Antibody variants against a rubrerythrin diiron-binding domain

A phenylalanine, the only aromatic residue in a helical site rich in charged and polar side chains, marked the surface addressed by this antibody Fv. The target was a rubrerythrin diiron-binding domain-containing protein from Planctomycetota. Nothing here was measured; every structure and outcome was computed.

Target sequence: MAKITQQDKDKIIGEFETMKSFEESARDLYLKISSEPSVENQRIKNTFAVIAKDEQRHAEIVQKIINIISNAL

Starting antibody: VH: QVQLVQSGAEVKKPGASVKVSCKASGYTFTEHYLHWVRQAPGQGLEWVGWIFPFFGLTFYAQKFRGRVTMTRDTSISTAYMELSRLRSDDTAVYYCARLIGTKPSGGVDRYPWGRGTLVTVSS VL: QAVLTQPPSVSGAPGQRVTISCTGSSSNFDDDYYVHWYQQLPGTAPKLLIYENSNRPSGVPDRFSGSKSGTSASLAITGLQAEDEADYYCQSYLWSTSTTVFGGGTQLTVL

Folding the sequences together gives this model.
């Protein structure tokens, strides 16, 4: 059974925290595009709103992974 | 240690501008949202906006749009908030903070607030 | 406009349990949105107390706990101590509008 040090866990958690932040920044960028008045094509706006919701779900999954790693020690 | 160190208190006249700085250390500055929040004397917390430093992506509370600009200098891990056309009701302590909750790595709080910068606007 | 509503004040005696409510103004604060809690001691910056409804950062005593059901969240403090006298704020990030909302704050007095 491989043993993971607390330092290893902190590094792995840090990497997932970075991943979560970028998922959230992508979500927010897509929301900005979907609400931008100068973007007139409604299909484009709707598509970005949908993928923003997907990015939100990805961020939530990453948080669940962080919680699992943190609780498993 | 994760820290946010803010610039010192400012006294300004109505109509002037103020630029507050927030230097980050102990984490990778570019990879996390940084929020600006203010608190007028005896009042609650009021969100001003956020910046994601990697892209320089910003979003401002509607009340401040047209008067606030948030920037950063990634080479010195420093964020800035500039508020223009100051009014007496802009008198507040201005905080920079990491707000989005996640479990801190290493057992240290990774959601620090700066100590705040008092901005006083008086005629 | 999205609003988080808190009671302006609560009080309790040492050793007792108090709760602080945080109620969202609409469906904006449903299961897709997390509530976070901050403690602000007099003359200091706020400090993260509870994140994502119920999680405690390292260094926060387990007598602080959080919960959320629908648009309503609650912070509970058991074994109340004099040092808990502070202002408490709930906060949410509304990702659908890219905005942050703070509750109005609750002043906790320890009798």
């Amino acid at each position: 059974m491989a043993k993971i040090t607390q330092q290893d866990k902190d590094k792995i958690i840090g990497e997932f925290e970075t991943m979560k932040s970028f998922e959230e920044s992508a979500r927010d960028l897509y929301l900005k595009i979907s609400s931008e008045p100068s973007v007139e094509n409604q299909r484009i706006k709707n598509t970005f709103a949908v993928i923003a919701k997907d990015e939100q779900r990805h961020a939530e999954i990453v948080q669940k992974i962080i919680n699992i790693i943190s609780n498993a020690l | 240690q994760v820290q946010l160190v803010q610039s010192g208190a400012e006294v300004k006249k109505p109509g002037a501008s103020v630029k507050v700085s927030c230097k980050a250390s102990g984490y990778t500055f570019t990879e996390h949202y940084l929020h600006w929040v203010r608190q007028a004397p005896g009042q609650g917390l009021e969100w001003v906006g956020w910046i994601f430093p990697f892209f320089g992506l910003t979003f401002y509370a509607q009340k401040f749009r047209g008067r606030v600009t948030m920037t950063r200098d990634t080479s010195i891990s420093t964020a800035y908030m500039e508020l223009s056309r100051l009014r007496s009701d802009d008198t507040a302590v201005y905080y920079c903070a990491r707000l989005i909750g996640t479990k801190p790595s290493g057992g240290v709080d990774r959601y620090p607030w700066g100590r705040g910068t008092l901005v006083t606007v008086s005629s | 406009q999205a609003v988080l509503t808190q009671p302006p004040s609560v009080s309790g005696a040492p050793g007792q349990r108090v709760t602080i409510s945080c109620t969202g103004s609409s469906s904006n604060f449903d299961d897709d949105y997390y509530v976070h809690w901050y403690q602000q001691l007099p003359g200091t910056a706020p400090k993260l107390l509870i994140y994502e409804n119920s999680n405690r950062p390292s260094g926060v005593p387990d007598r602080f706990s959080g919960s959320k059901s629908g648009t309503s969240a609650s912070l509970a403090i058991t074994g109340l101590q004099a040092e808990d006298e502070a202002d408490y704020y709930c906060q949410s990030y509304l990702w659908s509008t890219s905005t942050t909302v703070f509750g109005g704050g609750t002043q906790l007095t320890v009798l």

Antibody residues are labelled HC (heavy chain) or LC (light chain) and numbered sequentially along each chain. In the starting model, HC F52, F54 and F55 of CDR-H2 gathered around target F22, while HC Y33, HC W50, LC Y93 and LC S98 converged on target D28. Each round edited the best design so far, called the parent, and was judged against it.

1. HC F52H replaced a phenyl ring that lay against target S21, F22 and S25. The edit probably left the antibody binding far less tightly, and the starting design remained the parent. The variant could not be placed reliably on the target, so its contacts were unknown. Histidine is smaller and more polar than phenylalanine, and may have been a poor cover for the helix surface beside the target's ring.

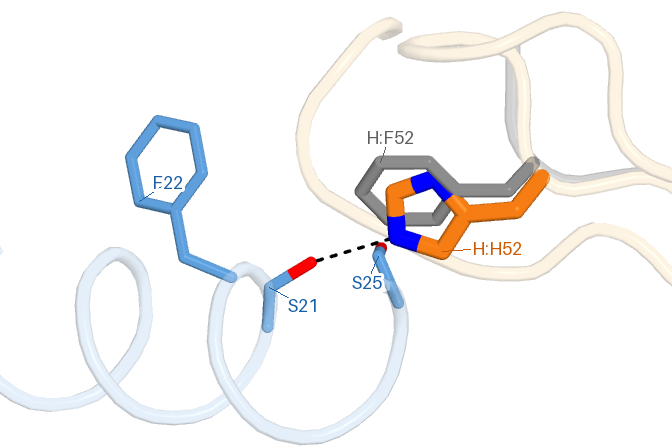
HC F52H near target S21, F22 and S25, with the old side chain in gray, the new one in orange and target residues in blue. In every panel, a dashed line is a polar contact in that particular model; only those that persist from model to model count as bonds in the text.

2. LC Y93Q changed a CDR-L3 tyrosine that hydrogen-bonded to target D28. With it installed, the antibody was predicted to be a far superior binder, and it became the parent. The glutamine made no lasting contact with the target, so the contacts did not explain the gain. Target D28 had other partners, and removing a bulky ring may have let the surrounding loops settle more comfortably.

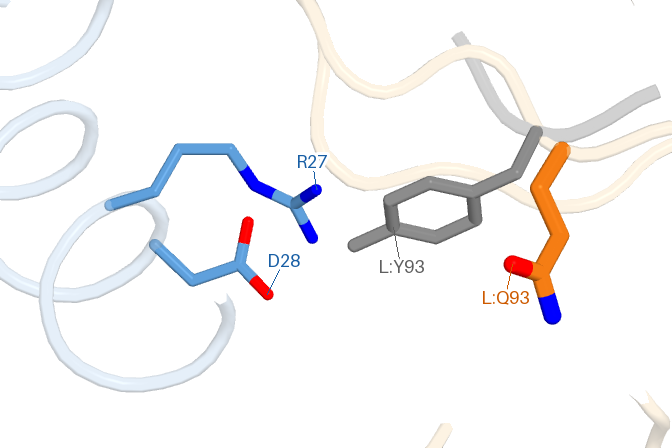
LC Y93Q with target R27 and D28.

3. HC E31H altered a CDR-H1 glutamate that hydrogen-bonded to target T18, rested on T18 and F22, and bonded to S21 through its backbone. Predicted affinity was higher than the parent's, and the edit was carried forward. Histidine kept the packing and the backbone bond but gave up the hydrogen bond to target T18, while LC W95 lost touch with target K53. A flat, largely neutral ring may have suited the edge of target F22 in this loop, although no added contact confirmed that.

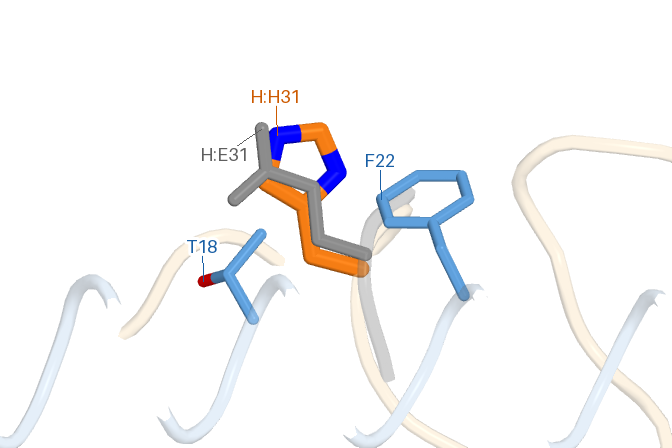
HC E31H beside target T18 and F22.

4. HC H31R exchanged that histidine, with its packing on target T18 and F22 and its backbone bond to S21, for arginine. With this edit, computed affinity fell sharply, and the histidine stayed. Arginine made the same contacts, and the model even added packing of HC T102 on target I66 and LC W95 on target K53. The contacts therefore offered no explanation; confining a long, charged side chain without an acidic partner was one possible cost.

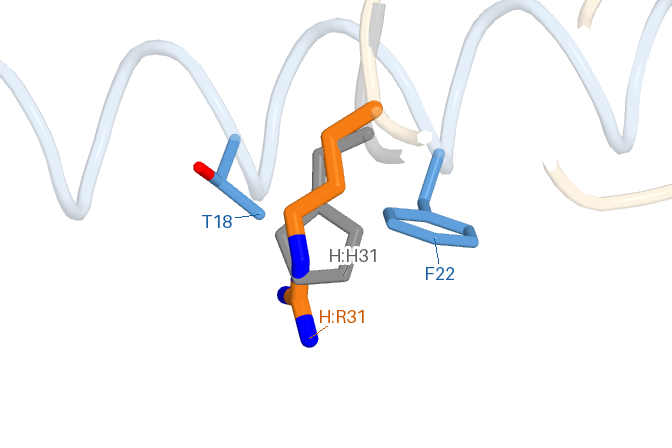
HC H31R beside target T18 and F22.

5. HC Y33I/F54T/F55A came with LC W95Y. HC Y33 had lain along target E24 and S25, hydrogen-bonding to their backbone and to D28. Both phenylalanines had touched target F22, HC F55 also reaching S25, and LC W95 had leaned on target R27 and Q56. Applied to the parent, these edits yielded a much looser predicted binder and were dropped. No dependable binding geometry emerged. Losing so much aromatic surface, along with the HC tyrosine's hydroxyl, plausibly undermined the interface, but no single edit could be blamed.

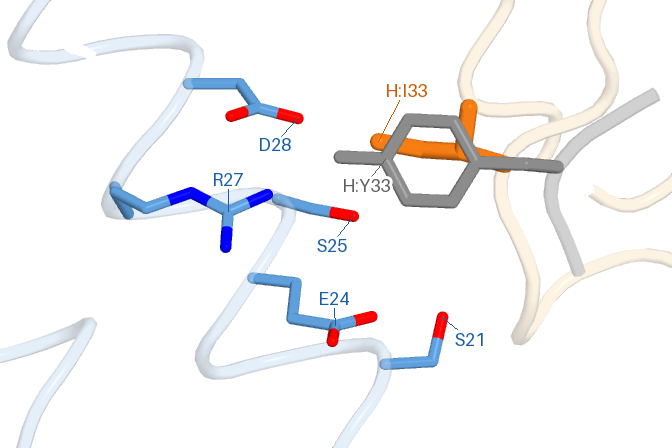
HC Y33I with target S21, E24, S25, R27 and D28.

6. HC T102K lengthened a CDR-H3 residue that sat against target E17. It likely disfavored complex formation strongly, and the parent was retained. The lysine formed a salt bridge with target E60, on another stretch of helix. An exposed ion pair often barely repays the cost of shedding water, and reaching this one may have pulled the loop out of a better position.

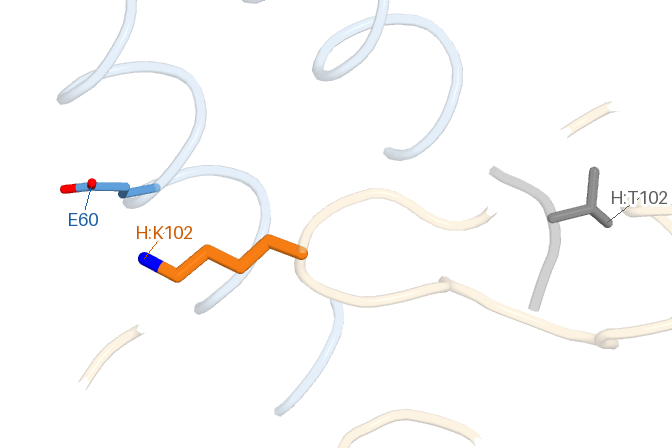
HC T102K and target E60, with the parent laid onto the new pose.

7. HC K103N replaced a lysine that only grazed target I13, E17 and S70. The antibody was predicted to bind about as tightly as before, and the parent did not change. Asparagine brushed target E17 and Q63 just as lightly. Neither side chain engaged the target firmly, which suggested that the lysine's charge contributed little.

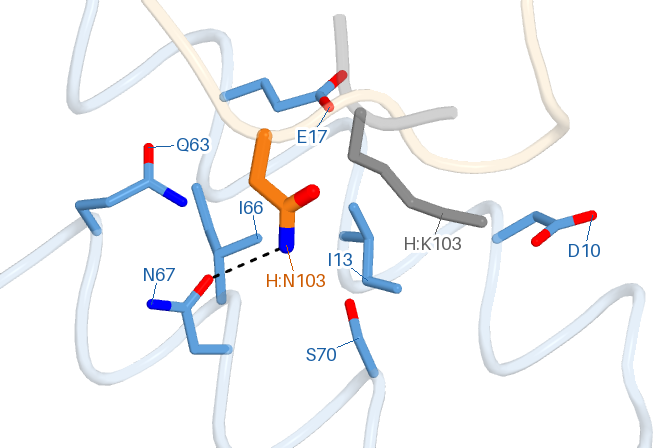
HC K103N among target D10, I13, E17, Q63, I66, N67 and S70.

8. HC H32N/K103I was combined with LC W95Y/S96M. HC H32 had packed against target E17 and hydrogen-bonded to S21, and LC W95 had covered target R27 and Q56. HC K103 had only its glancing contacts, and LC S96 had skimmed target L31. With these edits installed, the antibody was modelled as a far inferior binder and was set aside. HC N32 scarcely reached target T18 and S21, and LC Y95 kept only Q56. Meanwhile HC I103 settled on target E24, E60 and Q63, LC M96 lay on target R27, L31 and Q56, and LC S98 gained a hydrogen bond to target R27. The new contacts apparently failed to offset what was lost or distorted, though the edits could not be separated.

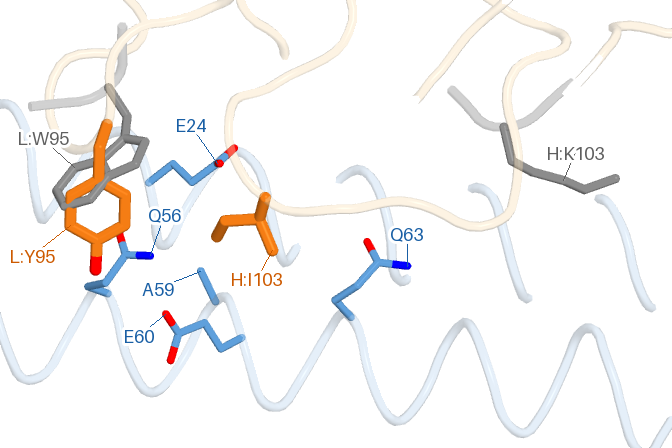
HC K103I and LC W95Y near target E24, Q56, A59, E60 and Q63, with the parent laid onto the new pose.

9. HC F52L put an aliphatic side chain in place of the ring resting on target S21, F22 and S25. The variant's expected affinity was far lower than the parent's, so phenylalanine was kept. The model found no trustworthy placement for it. Since leucine is also hydrophobic, the result suggested that this spot depended on the size and flat face of the ring as well as its nonpolar character.

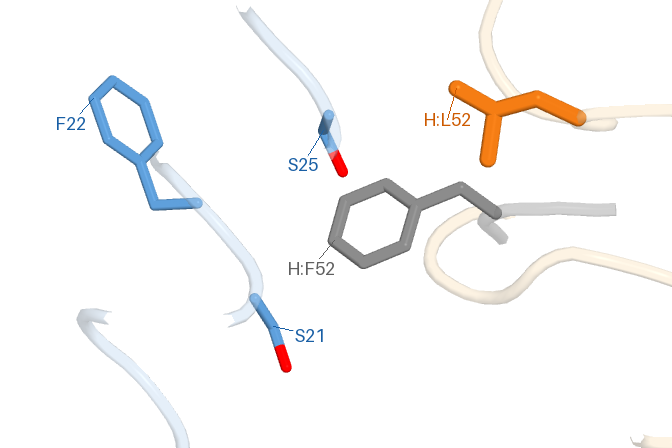
HC F52L with target S21, F22 and S25.

10. HC H32Y/W50Y/F52Y was paired with LC D32R. In the parent, HC H32 met target E17 and S21, HC W50 lay against target D28, and HC F52 covered target S21, F22 and S25; LC D32 had no consistent contact. With these edits, predicted affinity dropped steeply, and none was kept. The complex was too uncertain for contacts to be read. An added hydroxyl at HC 52 may have fitted badly, in keeping with the earlier edits there, but the other changes could equally have contributed.

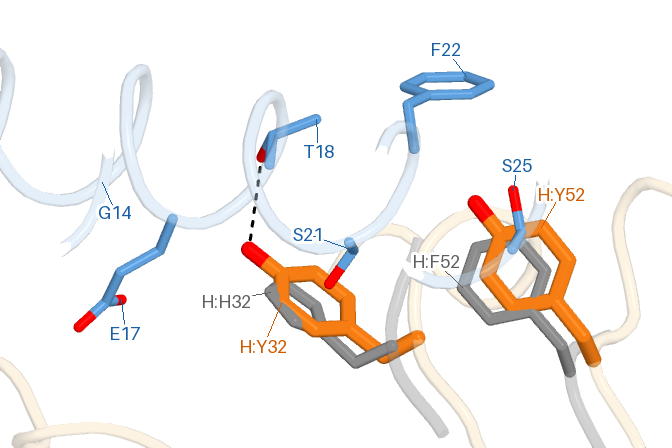
HC F52Y and H32Y with target G14, E17, T18, S21, F22 and S25.

11. HC H31E/H32R/K103G/P104A changed CDR-H1 and CDR-H3 together. HC H31 had contacted target T18, S21 and F22, and HC H32 target E17 and S21, whereas HC K103 hardly touched the target and HC P104 made no stable contact. Applied to the parent, the set yielded a tighter predicted binder, which became the new parent. The restored HC E31 regained its hydrogen bond to target T18. HC R32 lay against target E17, formed a salt bridge with it and hydrogen-bonded to T18. The backbones of HC G103 and A104 bonded to target K20 and Q63, respectively. HC T102 now bonded to target E24 through both backbone and side chain and packed against A59, while HC L57 left target D28. Adding glycine and removing proline may have let CDR-H3 lie closer to the helices, and arginine complemented an acidic patch, but the credit belonged to the set.

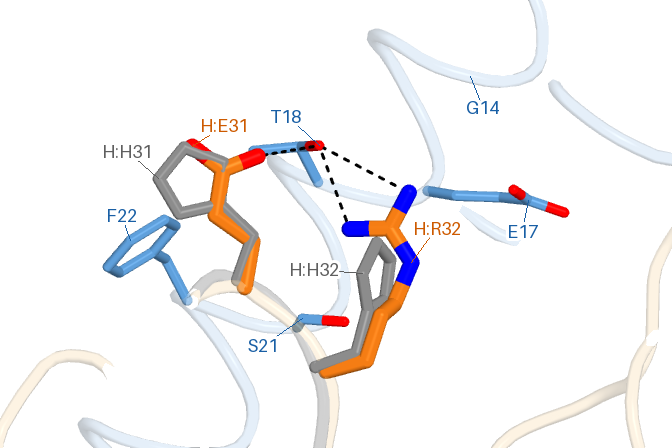
HC H32R and H31E with target G14, E17, T18, S21 and F22.

12. LC S96Y enlarged a serine that just brushed target L31. The edit likely disfavored complex formation by a wide margin and was not retained. Tyrosine made no firmer contact with that leucine. HC L57 gained packing on target D28 and LC W95 on target L31, but HC T102 lost its hydrogen bonds to target E24 and its contact with A59. Bulk on the light chain may thus have shifted the antibody enough to unseat part of CDR-H3.

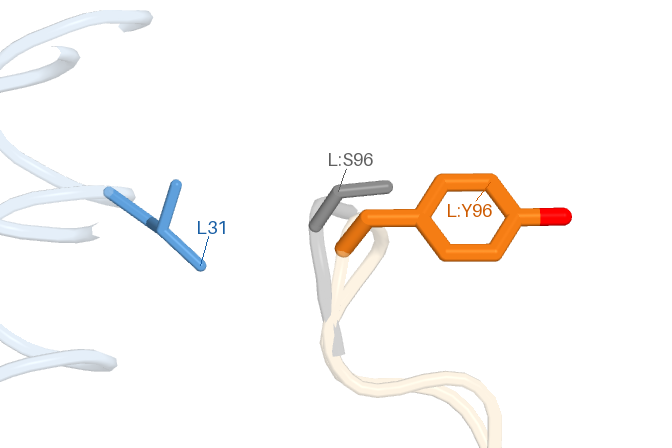
LC S96Y beside target L31.

13. HC R32S/T58D/T102H came with LC S98L. HC R32 had engaged target E17 and T18, and the HC T58 backbone had bonded to target K32. HC T102 had bonded to target E24 while resting on A59 and E60, and LC S98 had bonded to target D28. The combination probably left the antibody binding less tightly, and the parent stood. HC D58 added a salt bridge to target K32, HC H102 hydrogen-bonded to target R27 and D28, and LC L98 lay on target D28 and L31. However, HC S32 only grazed target S21, and HC R110 also lost its salt bridge to target E17. The HC G103 backbone switched from target K20 to E24, and HC A104 released target Q63. Disrupting this network plausibly outweighed the gains.

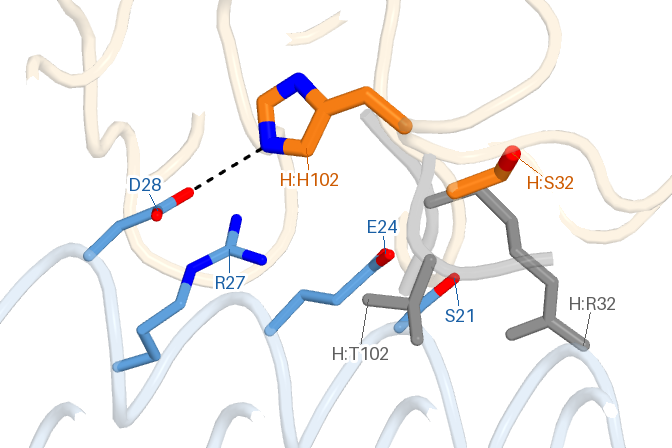
HC T102H and R32S near target S21, E24, R27 and D28, with the parent laid onto the new pose.

14. HC E31H/R32H/F55N/G101R spanned the heavy-chain loops. HC E31 and R32 had both hydrogen-bonded to target T18, the arginine also pairing with E17. HC F55 had rested on target F22 and S25, and HC G101 had skimmed target E24. With these edits installed, the antibody was predicted to be an inferior binder and was not carried forward. HC H31 kept its packing and backbone bond, but HC H32 barely reached target E17 and S21, and HC N55 had no persistent contact. HC R101 formed salt bridges with target E24 and D28 but sat near the like charge of target R27. That repulsion, the missing ring or the lost pairing with target E17 could each have been responsible.

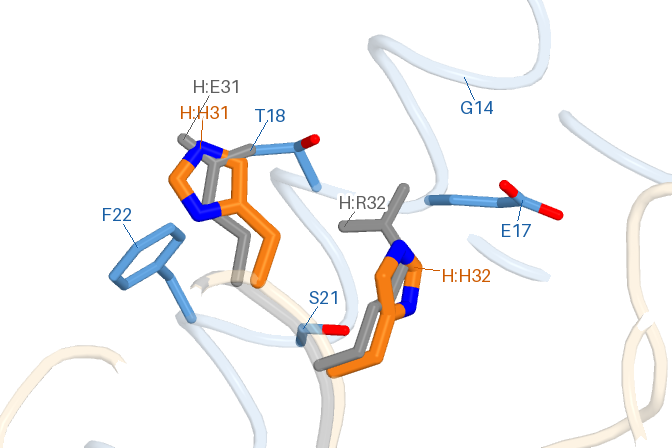
HC E31H and R32H with target G14, E17, T18, S21 and F22.

15. HC F52S swapped the ring covering target S21, F22 and S25 for a small polar side chain. Computed affinity was lower than the parent's, and the edit was rejected. Serine only brushed target S25. HC E31 and F55 both lost contact with target F22, and HC T58 lost its backbone bond to target K32. New packing of HC F54, F55 and L57 on target S21, L29 and D28, respectively, apparently did not compensate. The ring seemed to hold its neighbors in place as well as touching the target itself.

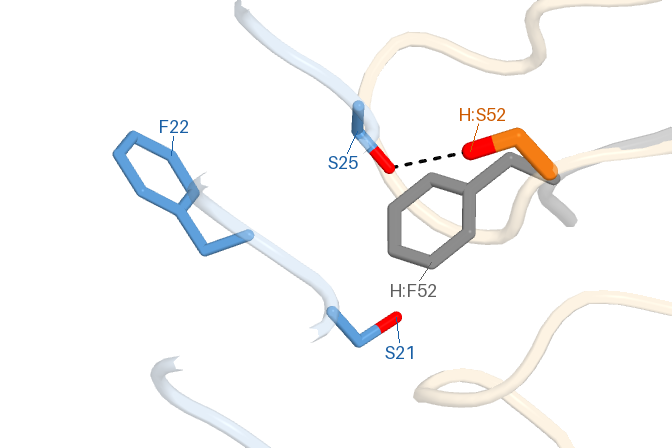
HC F52S with target S21, F22 and S25.

The best design overall came from round 11, and its predicted binding was far better than that of the start. It carried LC Y93Q and HC H32R/K103G/P104A, with HC 31 back at glutamate, and its interface was modelled with confidence.

Final antibody: VH: QVQLVQSGAEVKKPGASVKVSCKASGYTFTERYLHWVRQAPGQGLEWVGWIFPFFGLTFYAQKFRGRVTMTRDTSISTAYMELSRLRSDDTAVYYCARLIGTGASGGVDRYPWGRGTLVTVSS VL: QAVLTQPPSVSGAPGQRVTISCTGSSSNFDDDYYVHWYQQLPGTAPKLLIYENSNRPSGVPDRFSGSKSGTSASLAITGLQAEDEADYYCQSQLWSTSTTVFGGGTQLTVL

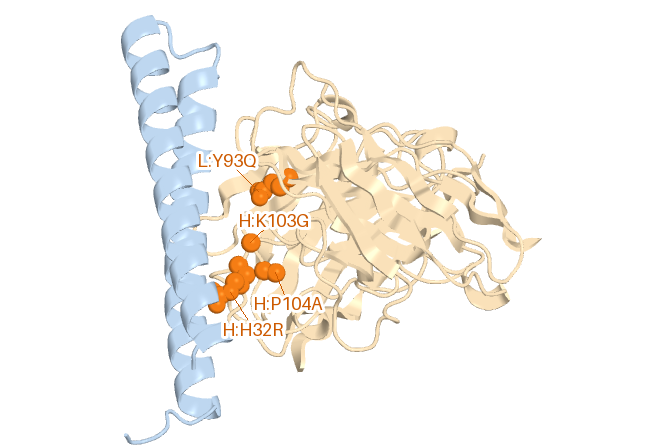
The whole final complex, with the target in pale blue, the antibody in pale orange and side chains that differ from the start as orange spheres.

The predictions favored an aromatic cluster around target F22. Phenylalanine at HC 52 had the clearest support, since histidine, leucine and serine each fared worse alone. HC F54 and F55 completed the cluster, HC Y33, HC W50 and LC S98 met target D28, and LC W95 covered target R27, K53 and Q56, although these positions were changed only in groups.

Around that core, the predictions favored HC E31 together with R32, facing target T18 and E17; histidine at HC 31 had helped when HC 32 was also histidine. They also favored small CDR-H3 residues, HC T102, G103 and A104, whose backbones reached target E24, K20 and Q63, and glutamine over tyrosine at LC 93. The changes to avoid were stripping the aromatic core, arginine at HC 31, lysine at HC 102 and a bulky ring at LC 96. A new salt bridge was no assurance of better predicted binding, particularly when existing contacts were lost along the way.